The binder covers a surface of ribosome-binding factor A, from Desulfobacterales, made of a beta sheet, a neighbouring loop and part of a helix. Aromatic rings lie there among charged and polar side chains. The binder is a nanobody, numbered sequentially along its chain rather than by an antibody scheme.

Target sequence: MKPFRRADRVAAQIQKILSEILQKEIQDPRLKMVTITRVKLTSDLKFARIYFASISGEERKVTIAAGFKDASGYIKRALSGRLGLRYMPDLQFFYDESYDHASKIFRILKALETDNGDHGTDHRQTEEQ

Starting nanobody: QVQLQESGGGSVQAGGSLRLSCVASGSTSNILFYDWYRQAPGKQRELVAGIEYNGDTNYGDFVKGRFTISRDNAKNTVYLQMDSLKPEDTAVYYCAALKARRGGFGEEYWGHGTQVTVSS

Modelled complex:
């Protein structure tokens, strides 16, 4: 039986609450299409790595980071009030590269279906890995 | 700036072992996580193993006890010991370092990868 660690429970809470905050409480257009895909918390509860993605793709990550920076005070206050922790973990945001691969495949398949002049064709070059 | 260099890849027969190394150089303070990922042709990159700044480790479900991540802080090196290798472990293996930053937007650094090929 795998141990059910407190860090795993708190990470799940952070993901749920942060997703709700982004969906229901944040009006910043830079954050409208952002999904929180995974949260991992260190075993000592001091650091949370938070992965995010956007349907708009990786090229938006700088813009999204600016949105999170501007909203950070509100997000931290709202999250802290709902988590009930004595000390709020340090939230470190990272772009989820795995979403970009899936989104790229979807865009390629869509382009093949709509090669008769659809305005949705994506011309961006693949980023190196 | 952090630079990561993987080594230790190669070809082995099924059931064999390899030890991958990832040497970190540059500004290595405040690295919270080291991860090993792998990517086979036509597949998505997937987490193999991770190690936190405090030494705690985690593994992808497919590892099932066959791989062990460890680190040597004196050498700024992270290892992946891979035992009981299977042909499906054939992939390019990447080391990643995730560094904390003031302001809450961490930095991700990646190595160039090392090829592991497991023949049946």
């Amino acid at each position: 039986m795998k141990p059910f660690r407190r860090a795993d429970r708190v990470a799940a809470q952070i993901q749920k609450i942060l997703s709700e905050i982004l969906q229901k409480e944040i009006q910043d257009p830079r954050l409208k299409m952002v999904t929180i895909t995974r949260v991992k918390l260190t075993s000592d509860l001091k650091f949370a790595r938070i992965y995010f993605a956007s349907i708009s793709g990786e090229e938006r990550k700088v813009t999204i980071a600016a949105g999170f920076k501007d909203a950070s005070g509100y997000i931290k206050r709202a999250l802290s009030g709902r988590l009930g922790l004595r000390y709020m973990p340090d939230l470190q945001f990272f772009y989820d590269e795995s979403y970009d691969h899936a989104s790229k495949i979807f865009r390629i398949l869509k382009a093949l279906e709509t090669d008769n002049g659809d305005h949705g064709t994506d011309h961006r070059q693949t980023e190196e890995q | 700036q952090v630079q990561l260099q993987e080594s230790g890849g190669g070809s082995v027969q099924a059931g064999g072992s390899l030890r991958l190394s990832c040497v970190a150089s540059g500004s290595t303070s405040n690295i919270l996580f080291y991860d090993w990922y792998r990517q086979a042709p036509g597949k998505q990159r997937e987490l193999v193993a991770g190690i936190e700044y405090n030494g705690d480790t985690n593994y992808g479900d497919f590892v099932k006890g066959r791989f062990t991540i460890s680190r040597d802080n004196a050498k700024n090196t992270v290892y992946l010991q891979m035992d009981s290798l299977k042909p499906e472990d054939t992939a390019v293996y990447y080391c990643a370092a995730l560094k904390a930053r003031r302001g809450g937007f961490g930095e991700e650094y990646w190595g160039h990868g090392t090829q592991v090929t497991v023949s049946s």

Every structure and ranking here comes from prediction, not from an assay. Each design is made from, and compared with, the best so far, called the working design. Swapped residues are always the binder's, and the residues they touch are the target's.

## Design 1

Problem: In CDR3, Leu98 packs against Arg49 and Phe94, Ala100 against Gln92, and Glu108 against Phe94, near the like-charged Glu97. What comes of swapping Leu98 to Asp, Ala100 to Leu and Glu108 to Trp?

Solution: The design ranks far worse and is dropped. No reliable binding arrangement is predicted, so neither new contacts nor a culprit can be identified.

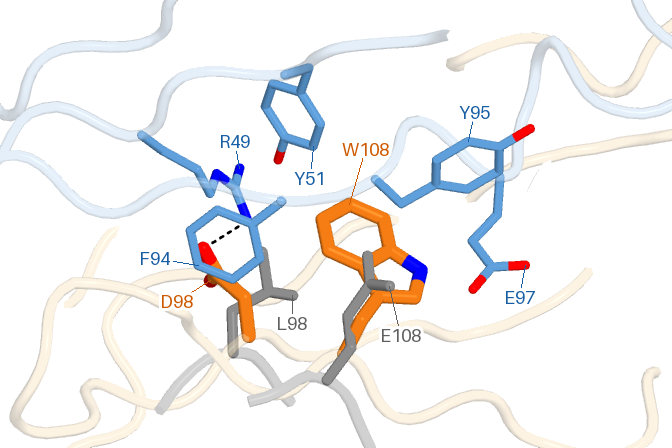
Leu98 to Asp and Glu108 to Trp near target Arg49, Phe94 and Glu97, with old side chains gray, new ones orange and target residues blue. Each close-up shows one of several predicted models, with close polar atoms joined by dashes; some don't hold up in repeat predictions, and the text doesn't count them.

## Design 2

Problem: Phe33 in CDR1 rests on Thr42 and Arg49. How does Phe33 to Pro fare?

Solution: The ranking holds level, and Phe33 stays. Proline touches only Arg49. Binder Leu32 picks up Arg49 and Gln92, while the salt bridge to Arg49 passes from binder Asp35 to binder Glu52, which lets go of Thr42 and Ser43. Gains and losses may cancel.

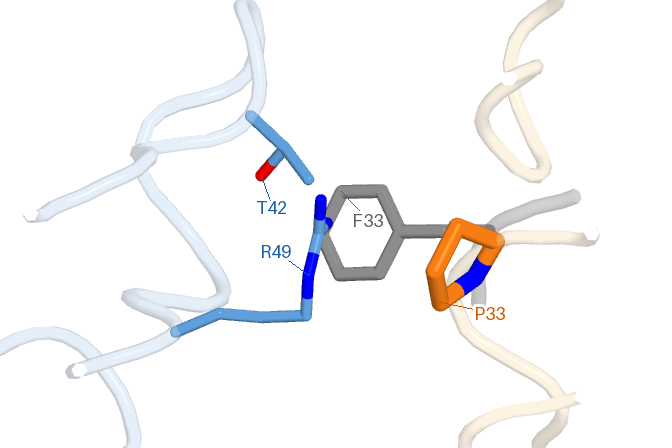
Phe33 to Pro beside target Thr42 and Arg49.

## Design 3

Problem: Phe105 in CDR3 lies against Ala65 and Phe68 of the helix, and against Phe93. What does Phe105 to Asn do?

Solution: It ranks about the same and is not kept. Asparagine packs against Ala65 and hydrogen bonds to its backbone, perhaps offsetting the lost aromatic contacts.

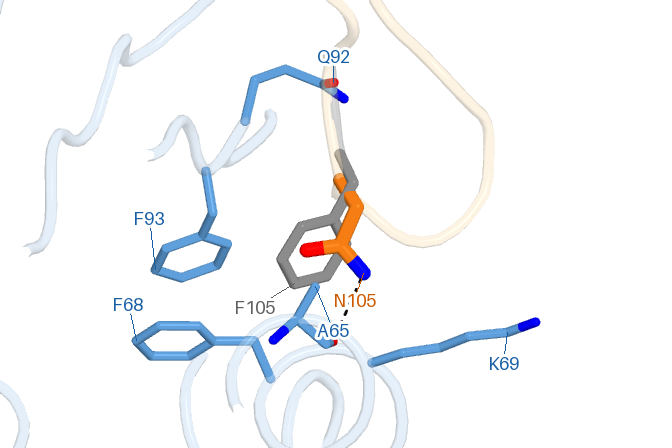
Phe105 to Asn near target Ala65, Phe68 and Phe93.

## Design 4

Problem: Asp56 in CDR2 hydrogen bonds to Ser43, and Leu98 sits on Arg49 and Phe94. What follows from Asp56 to Leu with Leu98 to Gly?

Solution: The ranking hardly moves, so the working design stands. Leu56 only grazes Ser43, and Gly98 only brushes Phe94. Binder Phe33 trades Thr42 for Phe94, possibly covering for the missing leucine. Neither old side chain appears essential.

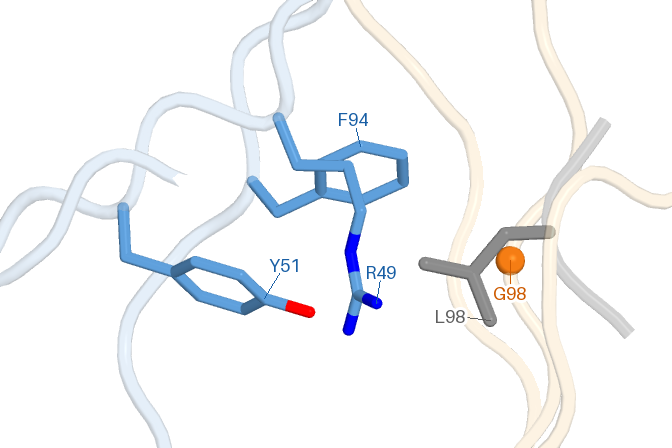
Leu98 to Gly near target Arg49, Tyr51 and Phe94.

## Design 5

Problem: Gly106 in CDR3 pairs backbone to backbone with Phe93, and Glu108 leans on Phe94. How do Gly106 to Ala and Glu108 to Gly rank?

Solution: Far worse, and both are discarded. The complex cannot be modelled with confidence. Alanine may restrict a backbone shape that glycine allows, or losing Glu108 may matter, since it is also replaced in design 1.

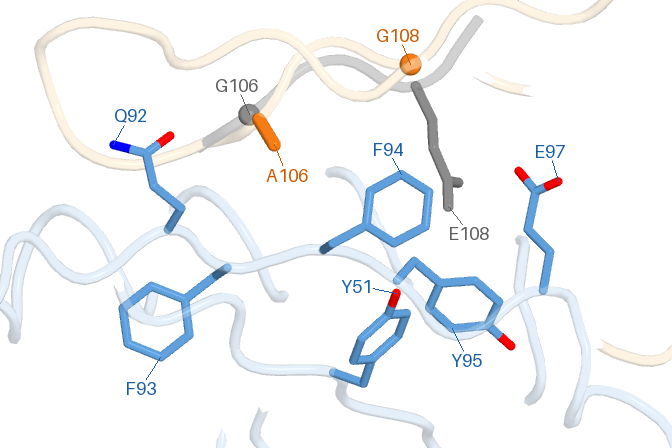
Gly106 to Ala and Glu108 to Gly near target Phe93, Phe94 and Glu97.

## Design 6

Problem: Tyr53 in CDR2 packs against Thr42 and Phe47 and hydrogen bonds to Asp44. In CDR3, Gly104 pairs with the Phe93 backbone and Phe105 meets the helix. What happens with Tyr53 to Leu, Gly104 to Met and Phe105 to Arg?

Solution: This combination ranks worse and is set aside. Met104 keeps the backbone bond and adds packing around Phe68 and Leu91, but Leu53 scarcely reaches Phe47, and Arg105 brings its positive charge close to Lys69. Lost tyrosine contacts, repulsion or both could be responsible.

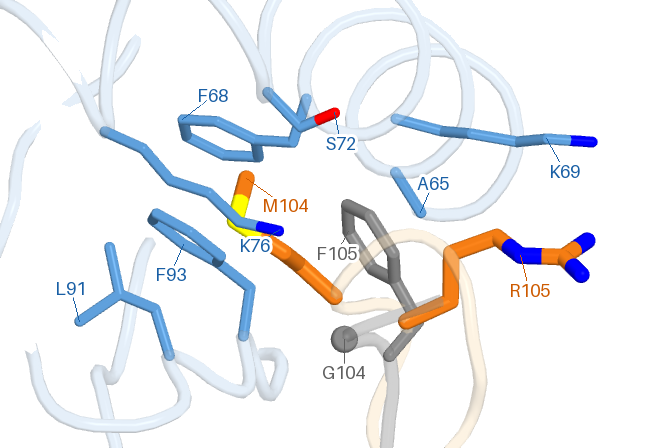
Gly104 to Met and Phe105 to Arg near target Phe68, Lys69, Leu91 and Phe93.

## Design 7

Problem: Phe33 touches Thr42 and Arg49, Glu52 in CDR2 touches Thr42 and bonds to the Ser43 backbone, and Ala100 meets Gln92. Where do Phe33 to Trp, Glu52 to Asp and Ala100 to Phe lead?

Solution: The result ranks better and becomes the working design. Trp33 adds Phe47 to the old contacts, Asp52 bonds to both the backbone and side chain of Ser43, and Phe100 spans Phe47, Asp90 and Gln92. Binder Asp56 also gains a salt bridge to Arg5. Larger rings probably cover the sheet more fully, though no swap can take sole credit.

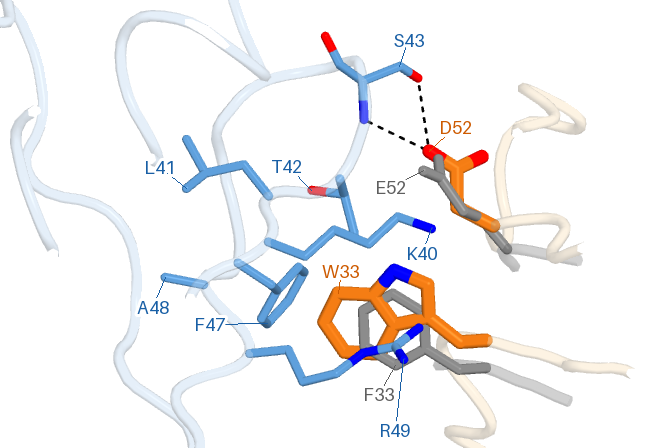
Phe33 to Trp and Glu52 to Asp near target Thr42, Ser43, Phe47 and Arg49.

## Design 8

Problem: Phe105 now contacts the target's Phe52, Ala65, Phe68 and Phe93. What does Phe105 to Asn do in this setting?

Solution: There is no real change in rank, and Phe105 remains. Asparagine makes only glancing contacts, and binder Gly104 and Gly106 lose their backbone bonds to Phe93. Binder Phe100 spreads onto Ala48, Arg49 and Phe94, which may compensate.

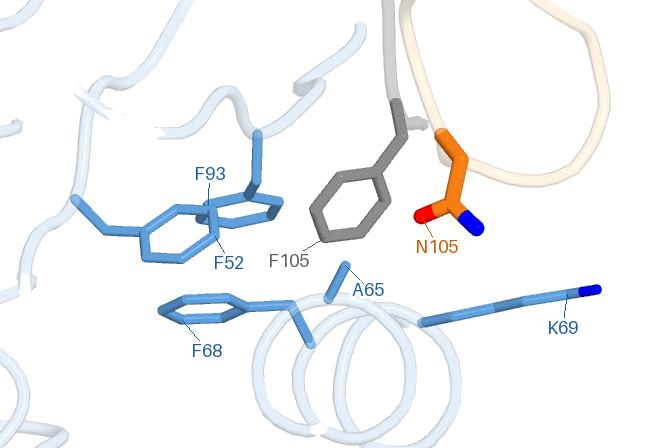
Phe105 to Asn near target Phe52, Ala65, Phe68 and Phe93.

## Design 9

Problem: Tyr53 packs against Thr42, Asp44 and Phe47, and hydrogen bonds to Asp44. What is the effect of Tyr53 to Asp?

Solution: This lone swap ranks far worse, so tyrosine stays. Aspartate holds no lasting contact with the target. It lacks the ring's reach and may be repelled by Asp44. Together with leucine's weak contact in design 6, this suggests the site favors a ring that can also donate a hydrogen bond.

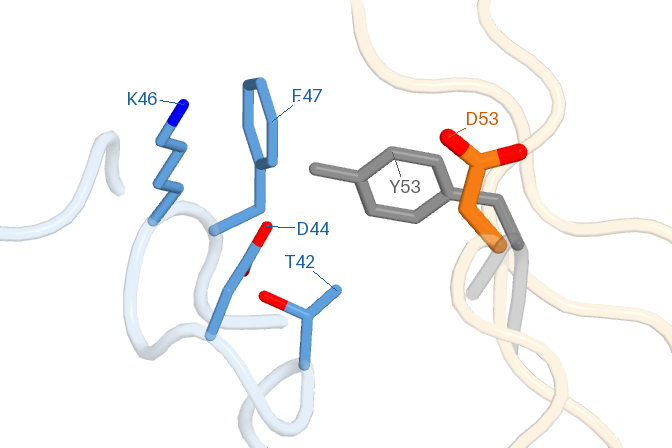
Tyr53 to Asp near target Thr42, Asp44 and Phe47.

## Design 10

Problem: Leu98 still lies on Arg49 and Phe94. How does Leu98 to Val compare?

Solution: Valine ranks better and is carried forward. It keeps both contacts, while binder Trp33 gains Lys40 and binder Phe100 gains Ala48 and Arg49. The shorter side chain may give those rings room to settle against the sheet.

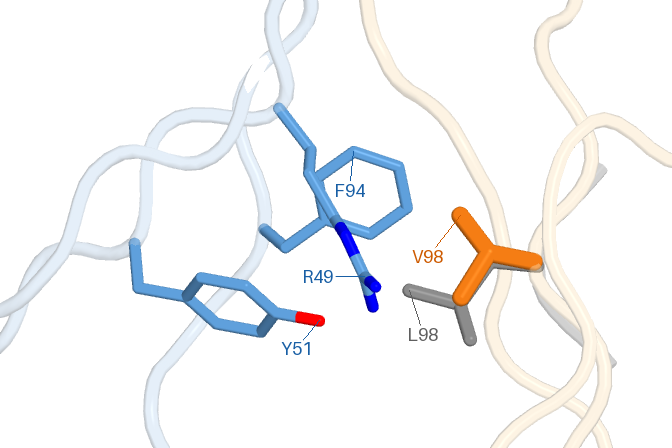
Leu98 to Val beside target Arg49, Tyr51 and Phe94.

## Design 11

Problem: Leu32 in CDR1 touches Phe47, and Phe105 touches Ala65, Phe68 and Phe93. What about Leu32 to Arg together with Phe105 to Asn?

Solution: The pair ranks better, and both join the working design. Arg32 stays on Phe47, Asn105 bonds to the Ala65 backbone, and binder Trp33 leaves Phe47. Arginine can lie favorably against an aromatic ring, and Asn105 alone makes no difference in earlier designs. That hints at Arg32, but it is not tested separately.

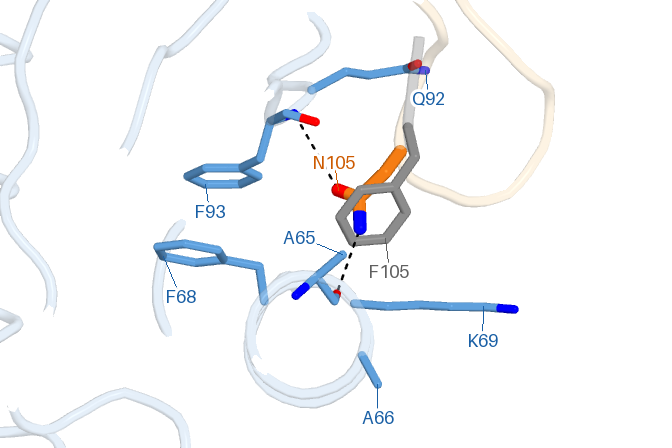
Phe105 to Asn near target Ala65, Phe68 and Phe93.

## Design 12

Problem: Arg32 rests on Phe47, while Trp33 covers Lys40, Leu41, Thr42 and Arg49. How do Arg32 to Ile and Trp33 to Gln fare?

Solution: They rank far worse and are rejected. Ile32 still meets Phe47, but Gln33 retains only Arg49, and binder Asn58 loses its hydrogen bond to Lys40. The missing indole ring is a plausible cause. However, proline at 33 is tolerated in the starting design, and losing Arg32 may contribute.

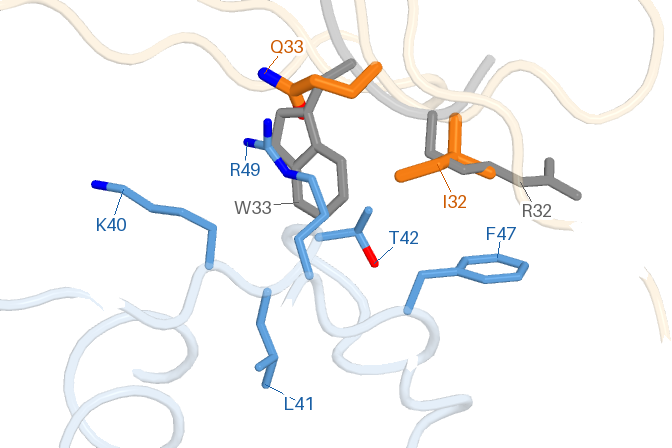
Arg32 to Ile and Trp33 to Gln near target Lys40, Thr42, Phe47 and Arg49.

## Design 13

Problem: Phe100 now contacts Phe47, Ala48, Arg49, Asp90, Gln92 and Phe94, whereas Tyr109 in CDR3 has no stable contact. What results from Phe100 to Pro and Tyr109 to Asn?

Solution: A far worse ranking leaves the working design in place. Pro100 reaches only Phe47 and Gln92, Asn109 also stays clear of the target, and binder Trp33 slips off Lys40 and Leu41. Lost packing at 100 is the likelier cause, although Tyr109 might support the loop from within.

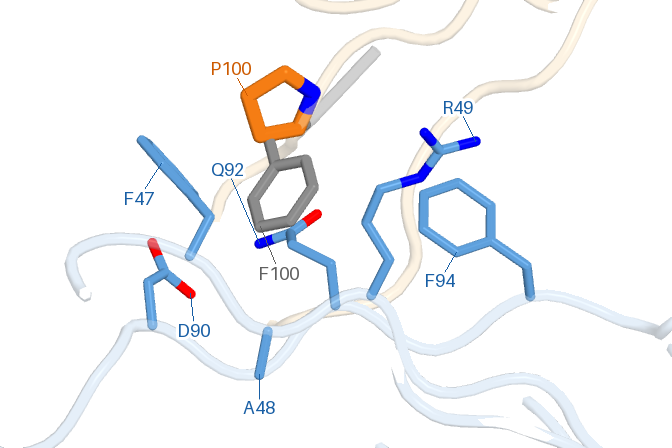
Phe100 to Pro near target Phe47, Arg49, Gln92 and Phe94.

## Design 14

Problem: Val98 sits against Arg49 and Phe94. What does Val98 to Thr change?

Solution: The two rank about equally, and valine is retained. Threonine, similar in shape, keeps the packing and hydrogen bonds to Arg49. Binder Glu108 gains a salt bridge to Arg49, while binder Asn58 loses its bond to Lys40. Fit seems to count for more here than polarity.

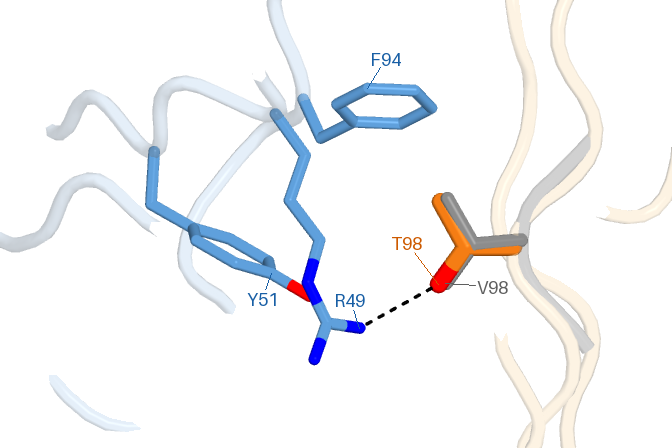
Val98 to Thr beside target Arg49, Tyr51 and Phe94.

## Design 15

Problem: Asn54 in CDR2 hydrogen bonds to Asp44. Where does Asn54 to Ser rank?

Solution: Roughly level with the working design, which keeps asparagine. Serine bonds to Ser43 instead, so one polar contact with this loop apparently serves as well as another.

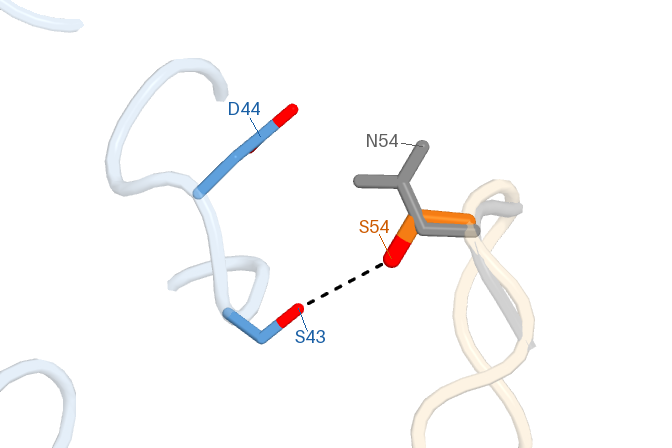
Asn54 to Ser beside target Ser43 and Asp44.

## Design 16

Problem: Phe100 lies across the sheet between Phe47 and Phe94. What does Phe100 to Asn do on its own?

Solution: The design ranks far worse, and phenylalanine stays. Asn100 touches Phe47 and Gln92 and hydrogen bonds to Asp90, but the binder shifts on the target and its Trp33 loses Lys40. As with proline, the smaller side chain misses Ala48, Arg49 and Phe94, suggesting that the ring's broad coverage anchors this arrangement.

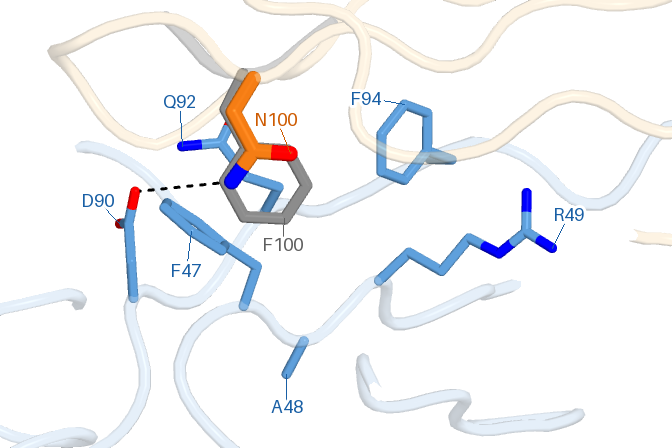
Phe100 to Asn near target Phe47, Arg49, Asp90, Gln92 and Phe94.

## Design 17

Problem: Asp56 forms a salt bridge with Arg5 and packs against Ser43. How does Asp56 to Glu fare?

Solution: Its rank is essentially unchanged, so aspartate remains. Glutamate keeps Ser43 but loses the salt bridge, which therefore seems to add little.

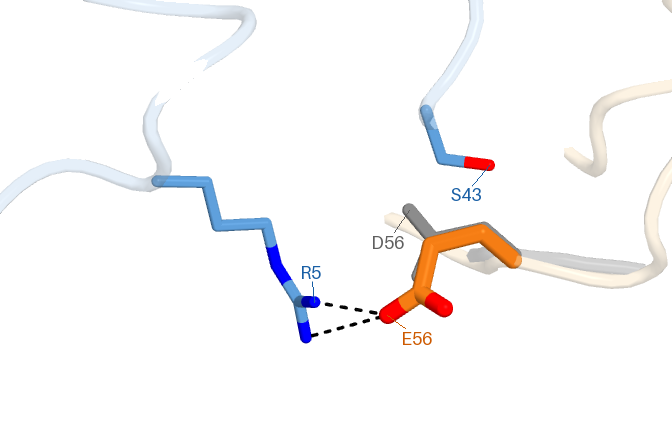
Asp56 to Glu near target Arg5 and Ser43.

## The resulting nanobody

The best overall is design 11, which carries Leu32 to Arg, Phe33 to Trp, Glu52 to Asp, Leu98 to Val, Ala100 to Phe and Phe105 to Asn. It ranks far better than the start, and its interface is predicted with confidence.

Final sequence: QVQLQESGGGSVQAGGSLRLSCVASGSTSNIRWYDWYRQAPGKQRELVAGIDYNGDTNYGDFVKGRFTISRDNAKNTVYLQMDSLKPEDTAVYYCAAVKFRRGGNGEEYWGHGTQVTVSS

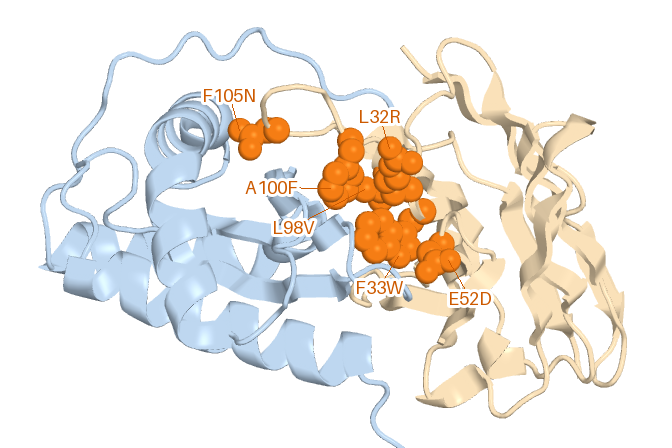
The whole final complex, with the target pale blue, the binder pale orange and side chains that differ from the start as orange spheres.

## What this target wants

The predictions favor aromatic rings spread over the target's sheet and adjoining loop. Binder Phe100 covers the patch around Phe47, Arg49 and Phe94, and binder Tyr53 packs against Thr42 and Phe47 while bonding to Asp44. Single swaps support both. Binder Trp33, over Lys40, Thr42 and Arg49, and binder Arg32, on Phe47, are also favored, though only on evidence from combined swaps.

Around these rings, the predictions favor a compact valine or threonine at binder position 98, and the best design uses aspartate at 52 to hold the target's Ser43. Binder positions 54, 56 and 105 allow more variety.

The swaps to avoid are those that shrink the rings at binder positions 53 and 100, especially to an acid near the target's Asp44. Less certainly, the predictions discourage replacing Trp33 and Arg32, disturbing binder Gly106 and Glu108, or placing a positive charge beside the target's Lys69.